Recognition of cytochrome C2 by an antibody Fv

The target is cytochrome C2 from Pseudomonadota: MSIQRIQPNSRLSRALVYDGRVYVTGQVARNRVQDVFAQTTEVLGLIDELLEESGSDKNHILFAQIWLRNIEADFAQMNAAWEAWIEDGHVPARATVEAKLAAPDILVEIAVTAATVKE

The starting binder is an Fv with these heavy-chain and light-chain variable domains: VH: QVQLVQSGAEVKKPGSSVKVSCKASGGTFGSRRINWVRQAPGQGLEWMGGIRGLSGTANYAQKFQGRVTITADKSTSTAYMELSSLRSEDTAVYYCARRLPQIEKQIKKTMVWGQGTTVTVSS VL: QSVLTQPPSASGTPGQRVTISCSGSSSIMLGYYINWYQQLPGTAPKLLIYDDDKRPSGVPDRFSGSKSGTSASLAISGLQSEDEADYYCAAKDLSLGVWVFGGGIKLTVL

The site centres on an acidic helical stretch of the target, where Glu42, Glu49, Glu52 and Glu53 accompany the nonpolar Gly45 and Leu46. Heavy-chain arginines meet target Glu52 and Glu53, while the light chain covers target Gly45, Leu46 and Glu49 and reaches the loop bearing Arg30 and Asn31. Residues are numbered sequentially along each chain, not by an antibody scheme. All structures and binding effects here are computed rather than measured.

Introduced into the binder, light-chain G31S gives a predicted affinity that is greatly improved. The glycine, in CDR-L1, only grazes target Glu42 and Leu46, whereas serine rests against Glu42 and hydrogen-bonds to it. A small donor suits a carboxylate, which probably explains the gain, although contacts also shift elsewhere. This mutant becomes the incumbent, the best design so far and the basis for the next substitution.

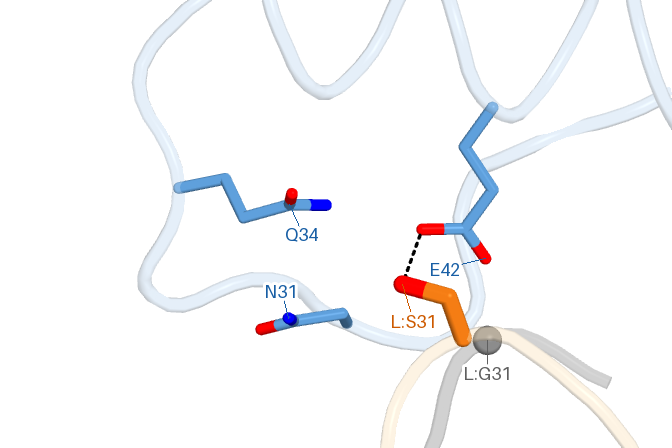
Light-chain G31S, with the old residue in gray, the new in orange, and target Asn31, Gln34 and Glu42 in blue. In every panel, a dashed line is a polar contact in that particular model; the text follows the consensus of the predictions, so the two can differ.

With light-chain Y33N, the binder likely ranks alongside the incumbent. The CDR-L1 tyrosine lies against target Arg30 and hydrogen-bonds to it. The shorter asparagine scarcely reaches that arginine, whose salt bridge with light-chain Asp52 also disappears. Relief of a close approach between light-chain Lys67 and the same arginine may offset these losses. Tyrosine is retained.

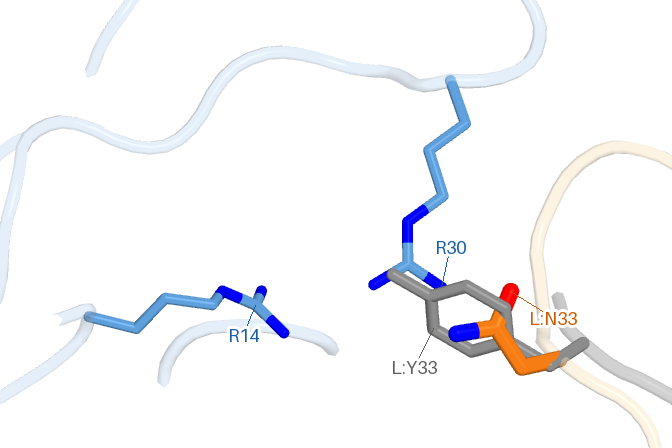
Light-chain Y33N with target Arg14 and Arg30.

The heavy-chain S31N mutant's modelled affinity probably stays level with the incumbent's. Serine at this CDR-H1 position touches target Gly55. Asparagine keeps that contact, reaches target Val117 and hydrogen-bonds to the backbone of target Ser56. The added contacts bring no evident benefit, and the incumbent stands.

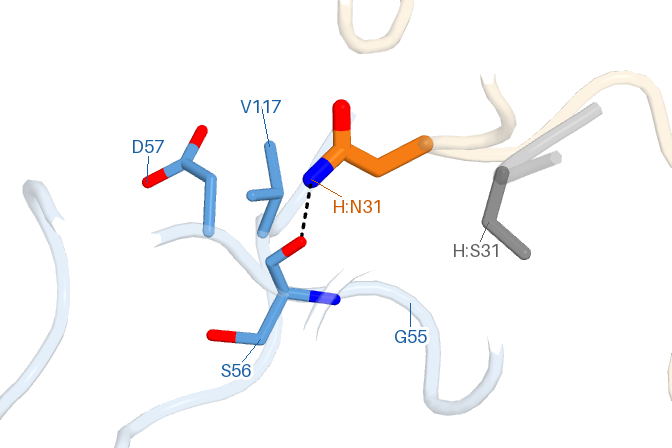
Heavy-chain S31N with target Gly55, Ser56, Asp57 and Val117.

Placed in CDR-L3, light-chain W99K is predicted to compromise affinity. The tryptophan only brushes target Glu49, and lysine finds no lasting partner despite the acidic surface. Heavy-chain contacts with target Gly55 and Asp57 also lapse, so the ring may serve mainly to support the binding loops. The substitution is not kept.

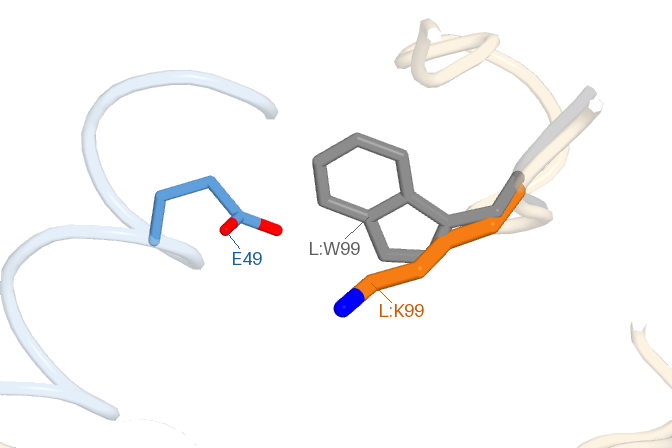
Light-chain W99K with target Glu49.

With heavy-chain L54I, the binder is expected to rank level with the incumbent. Both isomers sit against target Val117 and Glu119, suggesting that this CDR-H2 position is indifferent to where the side chain branches. Heavy-chain contacts with target Gly55 and Asp57 lapse here too, without apparent cost. The incumbent is unchanged.

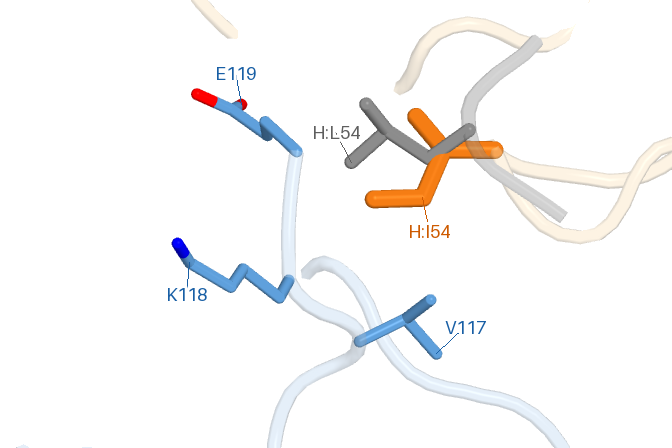
Heavy-chain L54I with target Val117, Lys118 and Glu119.

The heavy-chain R52Y mutant's computed affinity remains about that of the incumbent. The CDR-H2 arginine leans on target Glu52 and Asp57. Tyrosine preserves the Glu52 contact and exchanges the other for a hydrogen bond to the backbone of target Ser56. The trade appears even, and arginine stays.

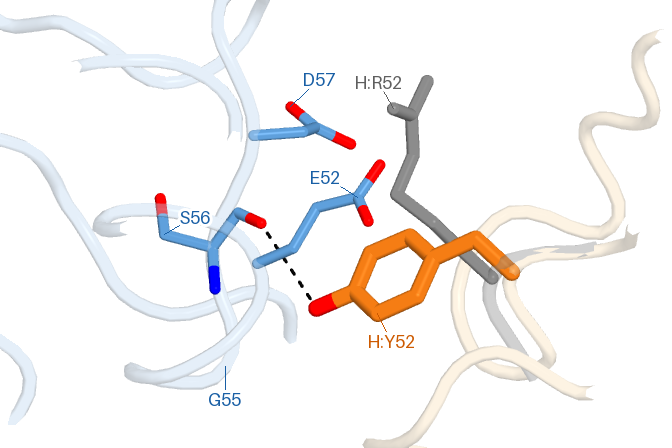
Heavy-chain R52Y with target Glu52, Gly55, Ser56 and Asp57.

Introduced into the incumbent, light-chain S31E gives a predicted affinity that is severely compromised. Glutamate hydrogen-bonds to target Asn31, but it replaces serine's bond to target Glu42 with a negative charge beside that carboxylate. Light-chain Tyr32 also loses its hydrogen bond to target Glu49, and light-chain Asp52 its salt bridge to target Arg30. Repulsion plausibly unsettles the whole neighbourhood, and serine is retained.

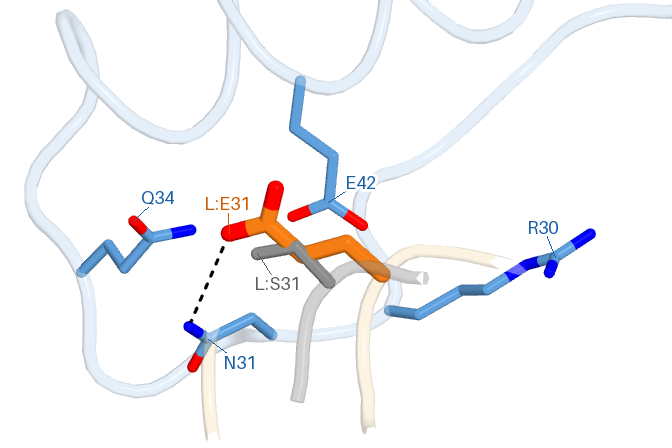
Light-chain S31E with target Arg30, Asn31, Gln34 and Glu42.

With heavy-chain G53L/K109R, the binder likely ranks above the incumbent. Neither glycine nor leucine at the CDR-H2 position holds a contact with the target. In CDR-H3, arginine forms a salt bridge with target Glu53 where lysine has no stable partner. The broad guanidinium group pairs well with a carboxylate, but leucine could also influence loop shape, and neither substitution is tested alone. Both pass into the new incumbent.

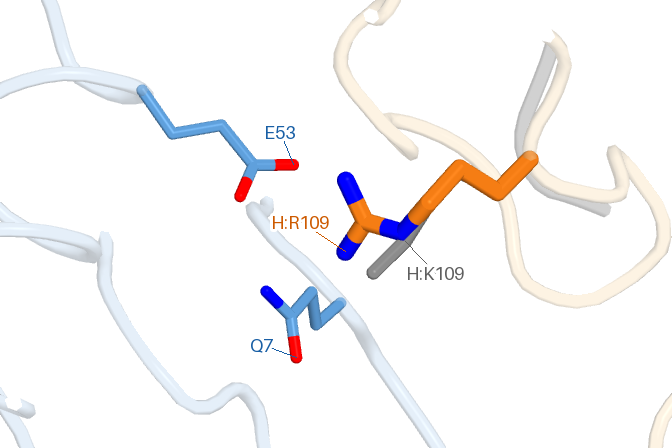
Heavy-chain K109R with target Gln7 and Glu53.

The light-chain Y32G mutant's predicted affinity sinks below the incumbent's. The CDR-L1 tyrosine lies along target Glu49 and hydrogen-bonds to it. Glycine gives up these interactions, and a new hydrogen bond from its backbone to target Arg30 seems insufficient to replace them. Tyrosine stays.

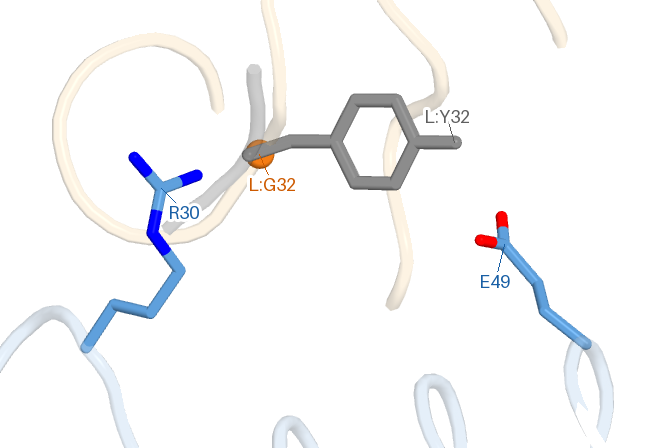
Light-chain Y32G with target Arg30 and Glu49.

Introduced into CDR-H2, heavy-chain L54N improves the modelled affinity. In the current incumbent, leucine touches only target Glu119. Asparagine fits against target Val117 and Glu119 and hydrogen-bonds to the backbone of Gly55. Neither leucine nor isoleucine has a side chain able to make that bond, so the amide is the likely advantage. This mutant becomes the incumbent.

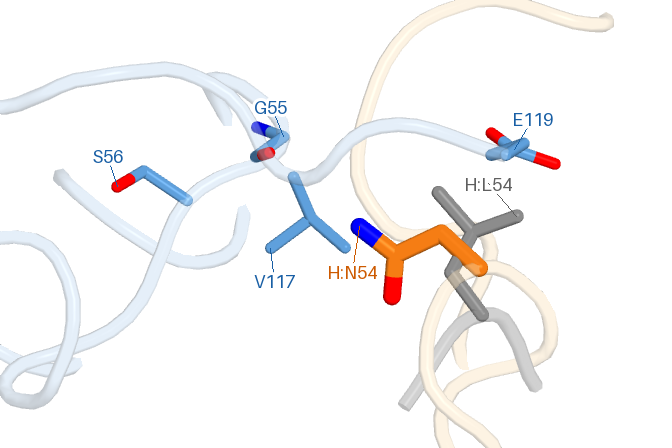
Heavy-chain L54N with target Gly55, Ser56, Val117 and Glu119.

With light-chain Y33F, the binder probably ranks beside the incumbent. Phenylalanine keeps the ring against target Arg30 but loses the hydrogen bond. Together with the earlier asparagine mutant, this suggests that the bond contributes little overall. The substitution is not carried forward.

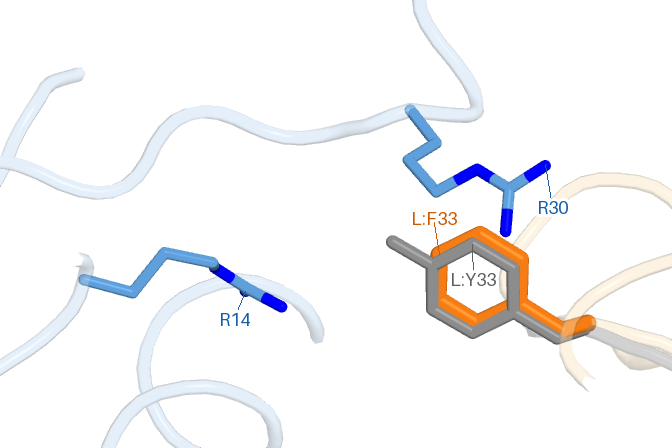
Light-chain Y33F with target Arg14 and Arg30.

The heavy-chain F29Y mutant's computed affinity falls far below the incumbent's. The CDR-H1 phenylalanine nestles against Gln4, Ile6 and Val17 on the target's strands, whereas tyrosine keeps only Gln4. Its hydroxyl is probably too bulky or too polar for this largely hydrophobic patch. Heavy-chain Ser31 also loses a hydrogen bond to the backbone of target Glu52, and new contacts elsewhere with target Arg5, Arg14 and Glu119 do not compensate. Phenylalanine is retained.

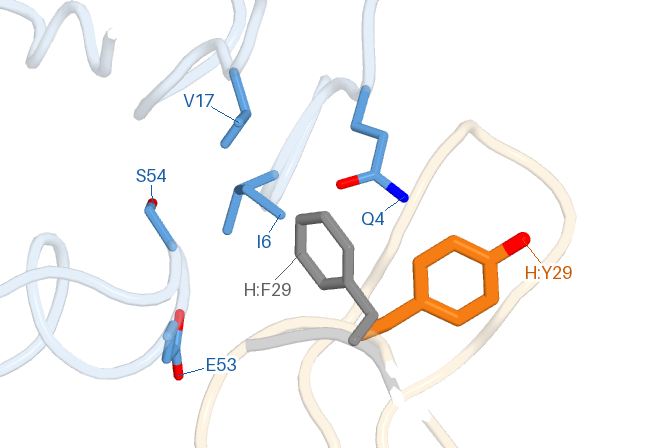
Heavy-chain F29Y with target Gln4, Ile6, Val17, Glu53 and Ser54.

Introduced together, heavy-chain S31N/R52L give a predicted affinity that is reduced. In this incumbent both original residues converge on target Glu52, the serine hydrogen-bonding to its backbone and the arginine pairing with its charge. Asparagine instead touches target Gly55, while leucine stays against Glu52 but cannot form the salt bridge. A looser hold on that glutamate is a reasonable explanation. S31N alone is neutral in an earlier background, but the serine has different contacts there, so the loss cannot be assigned to R52L alone. Neither is kept.

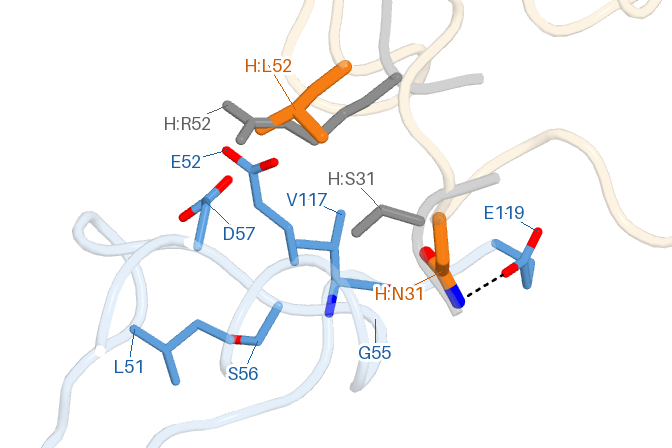
Heavy-chain S31N/R52L with target Leu51, Glu52, Gly55, Ser56, Asp57, Val117 and Glu119.

With heavy-chain R32H, the binder likely ranks far below the incumbent. The CDR-H1 arginine forms a salt bridge with target Glu119. Histidine, shorter and mostly uncharged, makes no persistent contact, and neighbouring heavy-chain Ser31 loses a hydrogen bond to the backbone of target Glu52. The position appears to need reach, charge or both, and arginine stays.

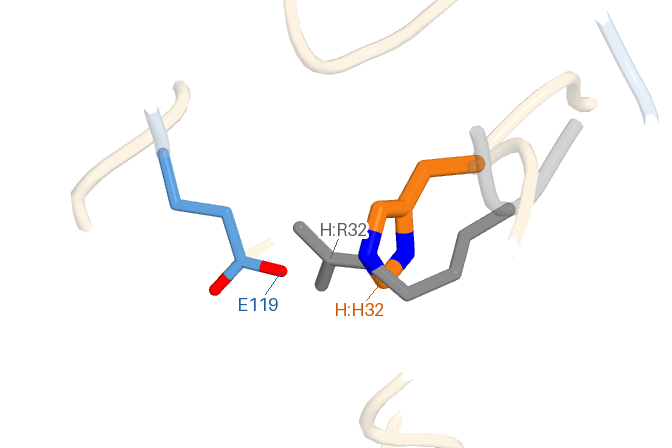
Heavy-chain R32H with target Glu119.

The light-chain Y32K mutant's affinity is predicted to drop far below the incumbent's. The substitution removes the tyrosine that rests on target Glu49 and hydrogen-bonds to it. Lysine might seem a natural partner for that glutamate, but its modelled placement is too uncertain for contacts to explain the result. The incumbent stands.

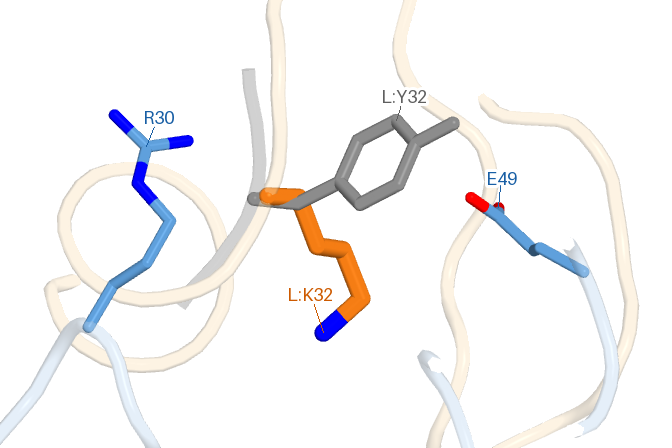
Light-chain Y32K with target Arg30 and Glu49.

The best design overall combines light-chain G31S with heavy-chain G53L/L54N/K109R. It is predicted to bind far better than the starting Fv, and its interface is modelled with confidence.

Its sequence is: VH: QVQLVQSGAEVKKPGSSVKVSCKASGGTFGSRRINWVRQAPGQGLEWMGGIRLNSGTANYAQKFQGRVTITADKSTSTAYMELSSLRSEDTAVYYCARRLPQIEKQIKRTMVWGQGTTVTVSS VL: QSVLTQPPSASGTPGQRVTISCSGSSSIMLSYYINWYQQLPGTAPKLLIYDDDKRPSGVPDRFSGSKSGTSASLAISGLQSEDEADYYCAAKDLSLGVWVFGGGIKLTVL

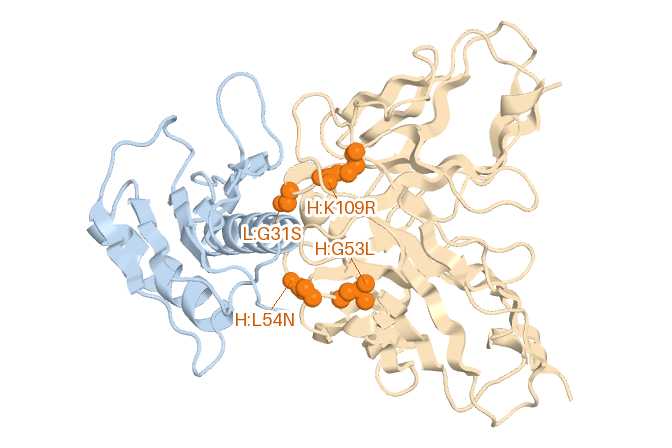
The whole final complex, with the target in pale blue, the binder in pale orange and the side chains that differ from the start as orange spheres.

The predictions favor a binder that meets this target's glutamates with well-placed positive charges and hydrogen-bond donors. Heavy-chain Arg32 pairs with target Glu119, heavy-chain Arg33 and Arg52 with target Glu52, and heavy-chain Arg99 and light-chain Lys92 with target Glu49. Heavy-chain Arg109, favored together with Leu53 on the same chain, pairs with target Glu53. Small polar side chains suit light-chain position 31, where serine meets target Glu42, and heavy-chain position 54, where asparagine reaches the backbone of target Gly55.

They also favor particular aromatic residues: heavy-chain Phe29 against target Ile6 and Val17, light-chain Tyr32 against target Glu49, and light-chain Trp99, perhaps as structural support. Light-chain position 33 is more permissive. The changes to avoid are an acid facing target Glu42, a hydroxyl on heavy-chain Phe29, histidine in place of heavy-chain Arg32, and the combined loss of polar bonds to target Glu52. Positive charge alone is not enough, since lysine in place of light-chain Tyr32 or Trp99 is predicted to weaken binding even at this acidic site.